# An antibody Fv against a Salmonella MafI family immunity protein

Target sequence: MDAHILEACTEEVKHILFEEYHFKSIEELWERSLDEEFLAELYQQFKFITEKYGVNGDELDSILDTL

Starting Fv: VH: QVQLQQSGAEVKKPGSSVKVSCKASGGSFSSGAMSWVRQAPGQGLEWMGGIFLLIDRTNYAQKFQGRVTITADESTSTAYMELSSLRSEDTAVYYCAQSKRGTQALAYWGKGTLVTVSS VL: SYVLTQPPSASGTPGQRVAISCSGSNSDLRKFFIHWYQQLPGAAPKLLIYSNNKRASGVPDRFSGSNSGTSASLAISRLQSEDEADYYCAAFRVFRQTYVFGGGTKVTVL

This is the structural model for those sequences.
């Protein structure tokens, strides 16, 4: 993945999580994401990001894991 | 309460493949991930991989990547693990285990399937 | 890949407290949810503790778990002869959907 694309995608992911979902911390995100129904909903929400940036599921997982 | 019923013991020659089945009953098959964990004689537990139906993911431990295939058939509530290119060190008991929803802890375990690989 | 390290053995007499450590290869367990499993001789593993410190259904309160963020621990208080078993920590990493097991600790009741 191009480094500029990765950076832009990561910043949009952060904006959605912390500005729109209002997570207070990365730790809160991890705890909520243990619930597979929430995680499935989160992946569905990020579907437009995978299309917009040409990011596959493994790349999205890597972005979420490194926040 | 969830029960996991595994297929019977197998004896295999080196270089062949084995496919172990795990049928779930007494719960929702798709609500918890199904993992495969093996244990060689006298050794510890080793996670091989798991299928996570709610998030449409199948993940493998690096050690087994390329040799293991995990699948599921929702209509029969059955998960499968296939291990190819068998070697003598693959002799082990193979467990299926289903995670408790919302925790990712392996709460429900099959009794194990002994796979023996010998010439 | 990530490695979990446990002592290979631990022992105690009936009534004593035994603790088993579980440490990660980088001494950082904050991204992980630690689970503990008991395996009695000849049996499948059984979930004891999940999500660092929560007891599974039917597990006596003499079993407890913790995760300090740098290491995790399983404690068995009021040790009983039936506690003689192998104990495994396991770590789950949320956005990788992967498990790692520790090497196991054989607990002997003297």
């Amino acid at each position: 993945m191009d480094a500029h694309i990765l950076e832009a995608c990561t910043e949009e992911v952060k904006h959605i999580l912390f500005e729109e979902y209002h997570f207070k911390s990365i730790e809160e995100l991890w705890e909520r994401s243990l619930d597979e129904e929430f995680l499935a909903e989160l992946y569905q929400q990020f579907k437009f990001i995978t299309e917009k940036y040409g990011v596959n599921g493994d790349e999205l997982d890597s972005i979420l894991d490194t926040l | 309460q969830v029960q996991l019923q595994q297929s019977g013991a197998e004896v295999k020659k080196p270089g062949s493949s084995v496919k172990v089945s795990c049928k779930a009953s007494g719960g929702s098959f798709s609500s918890g991930a199904m993992s495969w964990v093996r244990q060689a004689p006298g050794q510890g537990l080793e996670w091989m991989g798991g299928i996570f139906l709610l998030i449409d993911r199948t993940n493998y431990a690096q050690k087994f990547q390329g040799r293991v295939t995990i699948t599921a058939d929702e209509s029969t509530s059955t998960a499968y693990m296939e291990l190819s290119s068998l070697r003598s060190e693959d002799t082990a008991v193979y467990y299926c285990a289903q995670s408790k929803r919302g925790t990712q802890a392996l709460a429900y375990w099959g009794k194990g399937t002994l796979v023996t690989v010998s010439s | 890949s990530y490695v979990l390290t446990q002592p290979p053995s631990a022992s105690g007499t009936p009534g004593q407290r035994v603790a088993i450590s579980c440490s990660g290869s980088n001494s950082d367990l904050r991204k992980f949810f630690i689970h503990w499993y008991q395996q009695l001789p000849g049996a499948a593993p059984k979930l004891l503790i999940y999500s660092n410190n929560k007891r599974a259904s039917g597990v006596p309160d003499r079993f407890s778990g913790s995760n300090s963020g740098t290491s995790a621990s399983l404690a068995i208080s009021r040790l009983q002869s039936e506690d003689e078993a192998d104990y495994y920590c396991a770590a789950f990493r949320v956005f990788r959907q992967t498990y790692v097991f520790g090497g196991g600790t054989k607990v002997t009741v003297l």

## The site

The site is mostly helical, with a hydrophobic patch (Trp30, Leu34, Leu39, Ala40, Tyr43) bordered by acids (Glu36, Glu37, Asp61, Asp65). Binder residues are labelled HC or LC and numbered sequentially along each chain; unlabelled residues are the target's. All structures and binding outcomes here are computed, not measured. Each mutant is compared with the parent sequence, the best design so far.

## HC loops and the LC contacts with Trp30

The first mutant has valine in place of HC Leu54, valine in place of LC Lys31 and glutamate in place of LC Phe33. The leucine rests against Glu36, the lysine lies on Trp30 and hydrogen-bonds to the Asp65 backbone, and the phenylalanine covers Trp30, Glu31 and Leu34. Under these edits, predicted affinity drops sharply. No reliable pose emerges. Trading an aromatic ring for an acid beside Glu31 is one plausible cause.

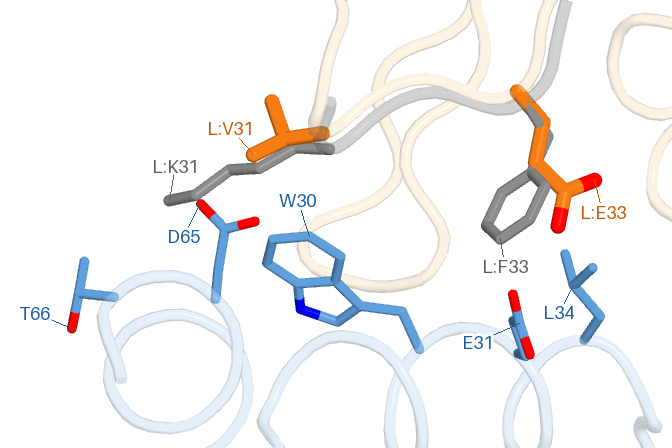
Glutamate at LC 33 and valine at LC 31, overlaid on the parent pose near Trp30, Glu31, Leu34 and Asp65, with old side chains gray, new ones orange and target residues blue. Dashes in these pictures mark polar contacts in a single prediction; a bond that most other predictions lack is treated as absent in the text.

Next come alanine in place of HC Gly32, valine in place of HC Ala33 and phenylalanine in place of HC Thr103. The first two originals graze Glu36, and the threonine grazes Leu34. Were the binder to take these on, the predicted result would be a large loss of binding. The complex cannot be modelled with confidence; every edit adds bulk, so crowding is possible.

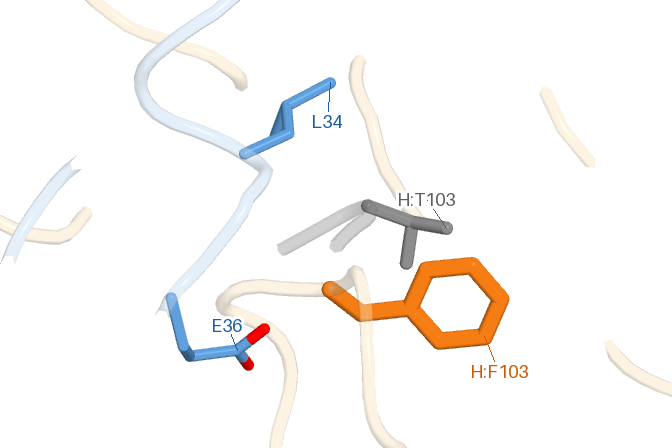
Phenylalanine at HC 103, with Leu34 and Glu36.

Another mutant carries valine in place of HC Ile55, tyrosine in place of HC Arg101 and arginine in place of LC Lys31. The isoleucine sits against Leu39, Ala40 and Tyr43, the arginine pairs with Glu37, and the lysine spans Trp30 and Asp65. Relative to the parent sequence, the modelled association is much weaker. With no dependable pose, reduced hydrophobic cover and the missing charge are only suspects.

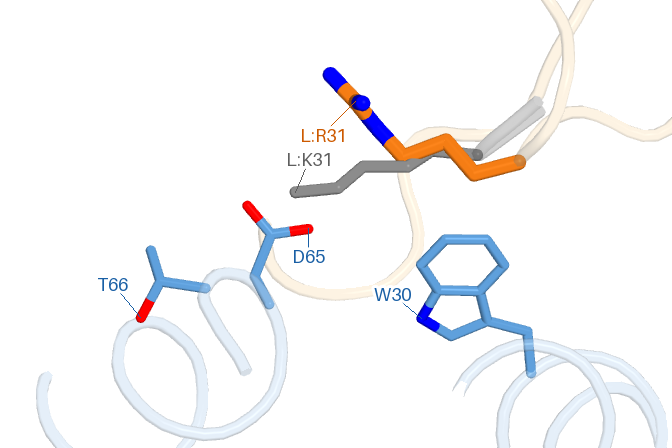
Arginine at LC 31, overlaid on the parent pose beside Trp30, Asp65 and Thr66.

Now lysine stands in place of HC Arg57, serine in place of HC Arg101 and valine in place of LC Phe33. The arginines form salt bridges to Asp61 and Glu37 respectively, Arg57 also touches Tyr43, and the phenylalanine covers Trp30, Glu31 and Leu34. Under these edits, predicted affinity goes down. The lysine keeps its predecessor's contacts, but the serine exchanges the Glu37 bridge for a hydrogen bond to Glu36, and the valine only brushes Leu34. Those last two changes are the likelier costs.

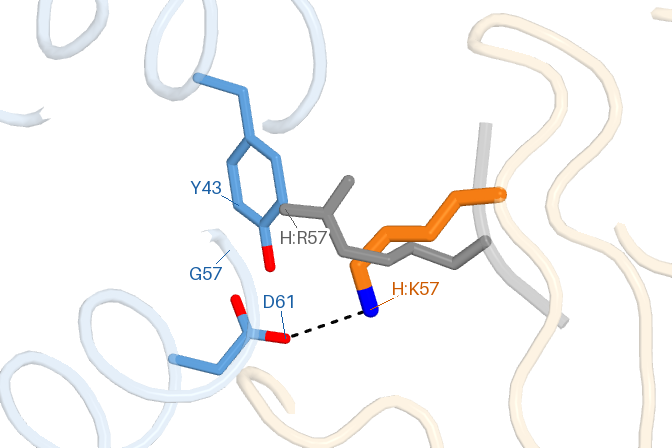
Lysine at HC 57, with Tyr43, Gly57 and Asp61.

## Around Glu36

The next mutant has leucine in place of HC Phe52, tyrosine in place of HC Gly102 and glycine in place of LC Arg93. The phenylalanine skims Glu36, the glycine skims Leu34 and Asp35, and the arginine pairs with Asp65. Were the binder to adopt all three, a large loss of binding would be expected. No pose is trustworthy enough to show why.

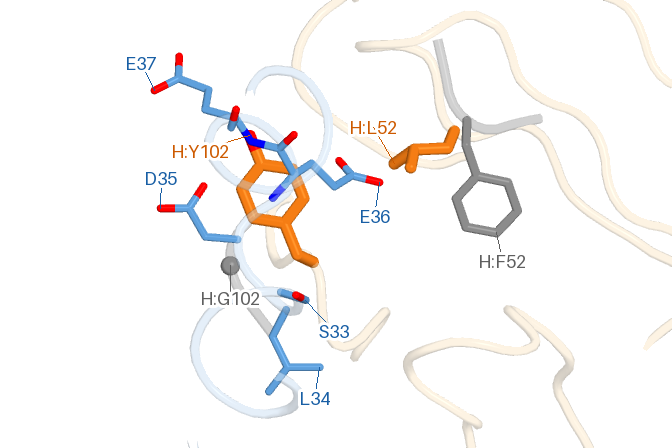
Tyrosine at HC 102 and leucine at HC 52, overlaid on the parent pose beside target residues Ser33 to Glu37.

Leucine in place of HC Phe52, the ring that skims Glu36, is then tried alone. Relative to the parent sequence, it strengthens the predicted association and is carried forward. The leucine packs against Glu36, while HC Ser99 and the HC Gly102 backbone gain hydrogen bonds to that acid. The smaller side chain may let Glu36 settle between the loops. The previous mutant's loss therefore probably involves its other edits.

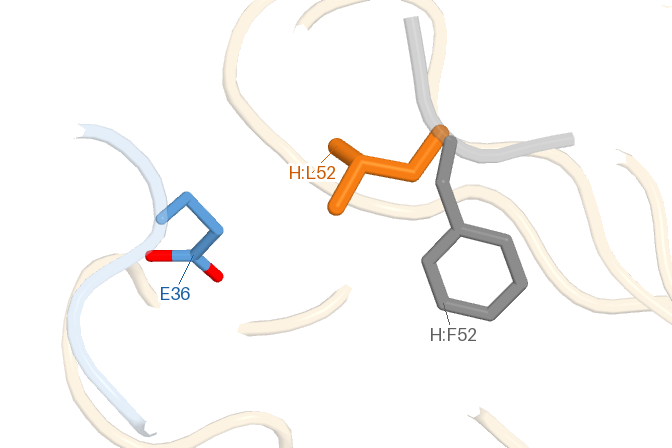
Leucine at HC 52, with Glu36.

Glycine in place of HC Ser31 removes a side chain at a position that hardly reaches Glu36. Under this edit, predicted affinity holds steady, and the parent sequence stays. The glycine is equally peripheral, and the HC Ser99 hydrogen bond disappears without evident cost.

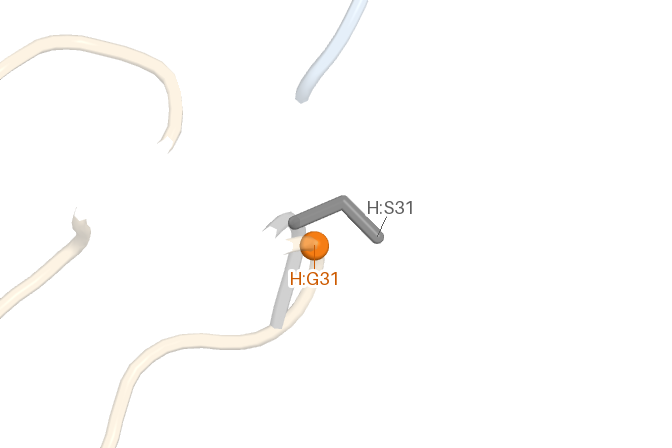
Glycine at HC 31, with no target residue near enough to draw.

The following mutant has isoleucine in place of HC Leu52, proline in place of HC Gly102 and isoleucine in place of LC Val94. The leucine and the glycine backbone engage Glu36, while the valine lies against Trp30 and Ser33. Were the binder to take these on, predicted binding would fall steeply. The pose is unresolved. Proline lacks an amide hydrogen and restricts the backbone, which could disrupt the hold on Glu36.

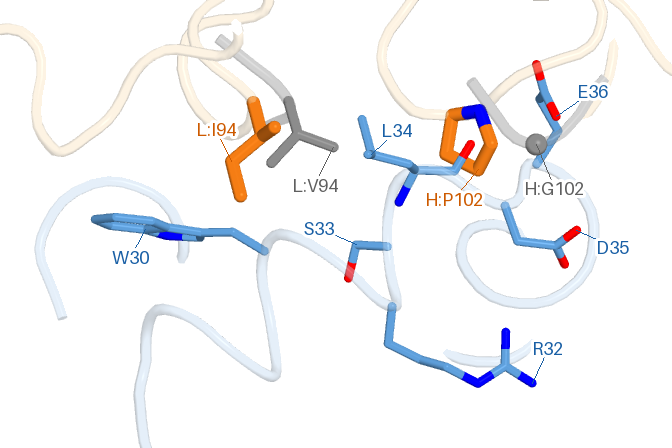
Proline at HC 102 and isoleucine at LC 94, overlaid on the parent pose near Trp30, Ser33, Leu34 and Glu36.

Next are phenylalanine in place of HC Leu52, valine in place of HC Leu54 and leucine in place of HC Ser99. All three originals contact Glu36, the serine by a hydrogen bond, and HC Leu54 also reaches Glu37 and Ala40. Relative to the parent sequence, the computed association weakens. The phenylalanine makes no lasting contact, the valine keeps only Glu36, and the new leucine cannot supply the hydrogen bond. A looser fit around Glu36 is the likely explanation.

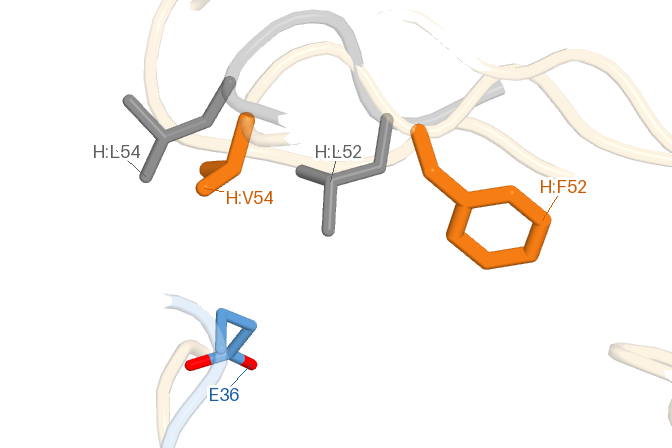
Valine at HC 54 and phenylalanine at HC 52 near Glu36, with the parent overlaid on the new pose.

## The Asp61 and Asp65 side

This mutant has isoleucine in place of HC Arg57, glycine in place of HC Ser99 and lysine in place of LC Arg96. These residues bind Asp61, Glu36 and Asp65 respectively, and LC Arg96 also touches Ser62. Under these edits, predicted affinity goes far down. No convincing pose is found, though isoleucine cannot pair with Asp61, which may contribute.

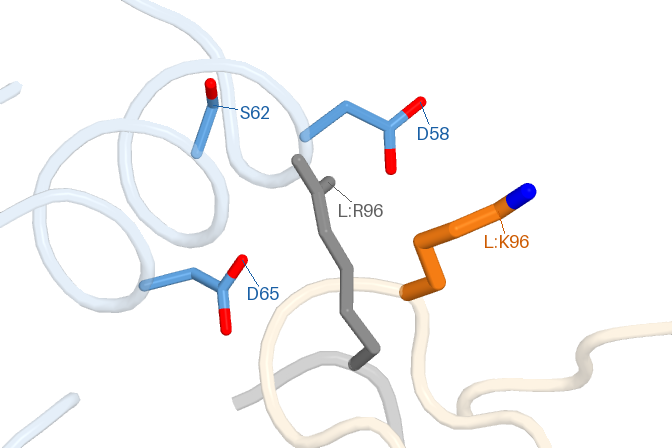
Lysine at LC 96, overlaid on the parent pose beside Asp58, Ser62 and Asp65.

Tyrosine in place of LC Arg96 alters only the residue that lies on Ser62 and pairs with Asp65. Were the binder to take it on, the predicted result would be a large loss of binding. The tyrosine merely brushes Asp58 and Asp61, and HC Arg57 loses its Asp61 bridge as well. LC Lys31 picks up a salt bridge to Asp65, evidently without compensating. This acidic stretch appears to need a long, positive side chain at LC 96.

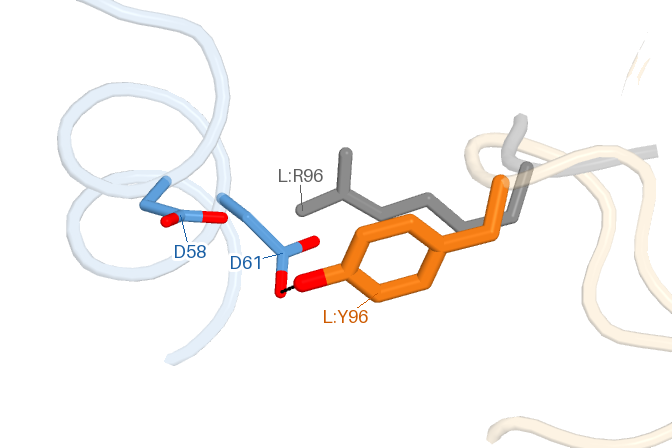
Tyrosine at LC 96 near Asp58 and Asp61, with the parent overlaid on the new pose.

## From Glu37 across to Tyr43 and Trp30

The next edits are arginine in place of HC Ser31, glycine in place of HC Ala33 and asparagine in place of HC Gly102. The serine grazes Glu36, the alanine has no stable contact, and the glycine backbone bonds to Glu36. Relative to the parent sequence, the predicted association strengthens, and all three are kept. The arginine forms a salt bridge with Glu37, the asparagine preserves the backbone bond, and HC Gly33 stays clear of the target. The new charge pair is a plausible reason, though it is not tested alone.

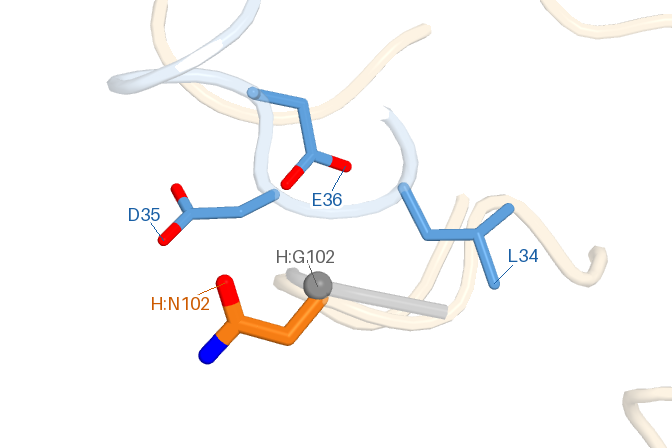
Asparagine at HC 102, with Leu34, Asp35 and Glu36.

Then come aspartate in place of HC Lys100, serine in place of HC Thr103 and proline in place of LC Ala56. The lysine and threonine lightly touch Glu36 and Leu34 respectively, and the alanine makes no regular contact. Under these edits, predicted affinity goes up, and the mutant becomes the parent sequence. The new residues are just as marginal. Elsewhere, HC Arg57 gains a hydrogen bond to the target's Gly57 backbone, and HC Ser99 bonds to Glu36 as HC Asn102 lets go. Direct contacts do not explain the gain; altered loop shape might.

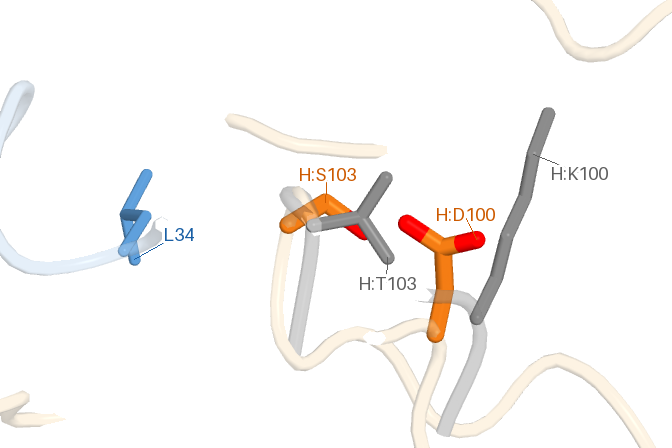
Aspartate at HC 100 and serine at HC 103, with Leu34.

Alanine in place of HC Ile55 shortens the side chain lying across Leu39, Ala40 and Tyr43. Were the binder to take it on, a loss of binding would be expected. Alanine still meets Ala40 and Tyr43 but misses Leu39, and HC Arg57 slips off the target's Gly57. The patch probably needs a larger hydrophobic group to fill it.

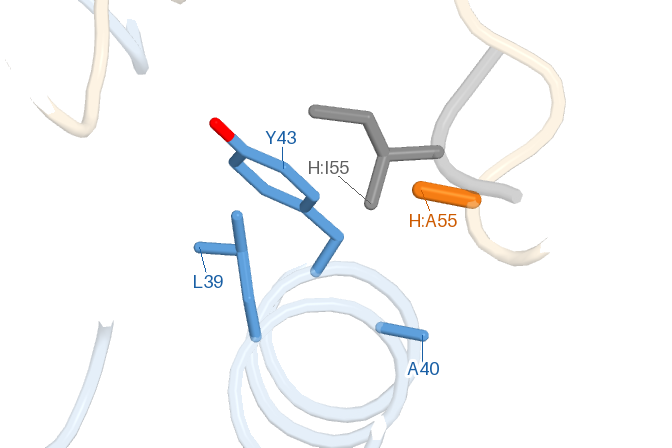
Alanine at HC 55, with Leu39, Ala40 and Tyr43.

Another mutant has valine in place of HC Leu54, aspartate in place of LC Arg30 and glutamate in place of LC Arg93. The leucine contacts Glu36 and Ala40, LC Arg30 grazes Trp30, and LC Arg93 pairs with Asp65. Relative to the parent sequence, the modelled association weakens. The valine again falls short of Ala40, while the new acids sit near Glu27 and Asp65 respectively. Repulsion and lost packing may both contribute.

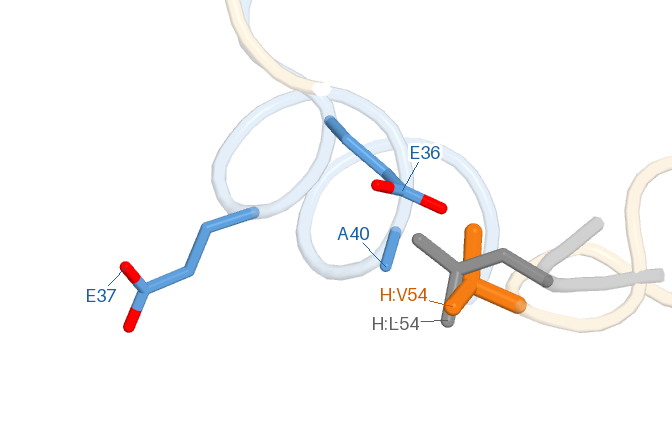
Valine at HC 54, with Glu36, Glu37 and Ala40.

Arginine in place of HC Ser99 comes with glycine in place of HC Asn102 and glutamate in place of LC Lys31. The serine bonds to Glu36, the asparagine skims Leu34 and Asp35, and the lysine contacts Trp30 and the Asp65 backbone. Under these edits, predicted affinity goes down. The arginine finds no steady partner, and the glycine remains peripheral. The glutamate keeps Trp30 but loses the backbone bond, probably because it cannot donate one.

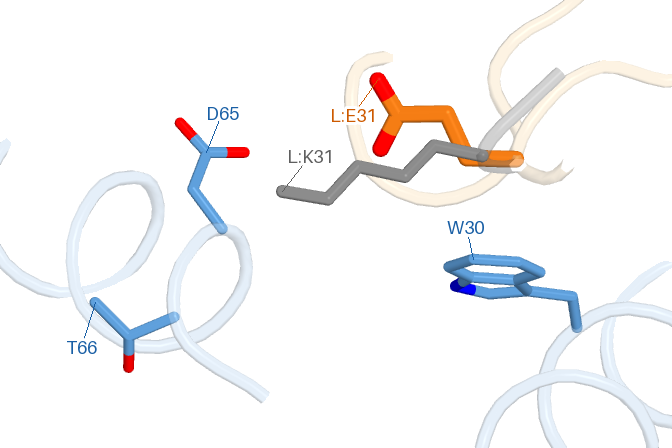
Glutamate at LC 31, with Trp30, Asp65 and Thr66.

## The whole interface

The best design carries HC Arg31, Gly33, Leu52, Asp100, Asn102 and Ser103, plus LC Pro56. It is predicted to bind far better than the start, with a confidently modelled interface.

Final Fv: VH: QVQLQQSGAEVKKPGSSVKVSCKASGGSFSRGGMSWVRQAPGQGLEWMGGILLLIDRTNYAQKFQGRVTITADESTSTAYMELSSLRSEDTAVYYCAQSDRNSQALAYWGKGTLVTVSS VL: SYVLTQPPSASGTPGQRVAISCSGSNSDLRKFFIHWYQQLPGAAPKLLIYSNNKRPSGVPDRFSGSNSGTSASLAISRLQSEDEADYYCAAFRVFRQTYVFGGGTKVTVL

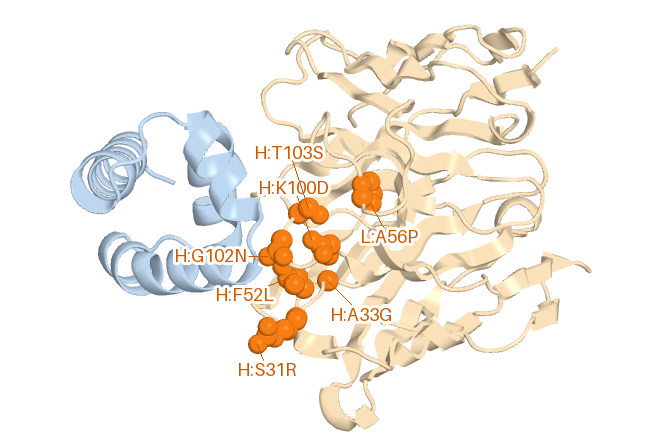
The final complex, with the target pale blue, the binder pale orange and side chains that differ from the start as orange spheres.

The predictions favor a hydrophobic center: isoleucine at HC 55 on Leu39, Ala40 and Tyr43, leucine at HC 54 reaching Ala40, and phenylalanine at LC 33 over Trp30 and Leu34. LC Phe95, never edited, contacts much of this patch. Around Glu36 they favor leucine over phenylalanine at HC 52, with hydrogen bonds from HC Ser99 and the neighboring loop backbone.

At the rim they favor positive side chains that reach an acid: HC Arg31 for Glu37, HC Arg57 for Asp61, and LC Arg93 and Arg96 for Asp65, with LC Lys31 bonding to the Asp65 backbone. Charge alone is no guide, since a mutant with HC Asp100 gains and one with HC Arg99 loses.

The clearest things to avoid are tyrosine at LC 96 and alanine at HC 55, each unfavorable on its own. Acids on the LC contact face, valine at HC 54 and bulky residues at HC 99, 102 or 103 also look unfavorable, but only on the evidence of combined edits.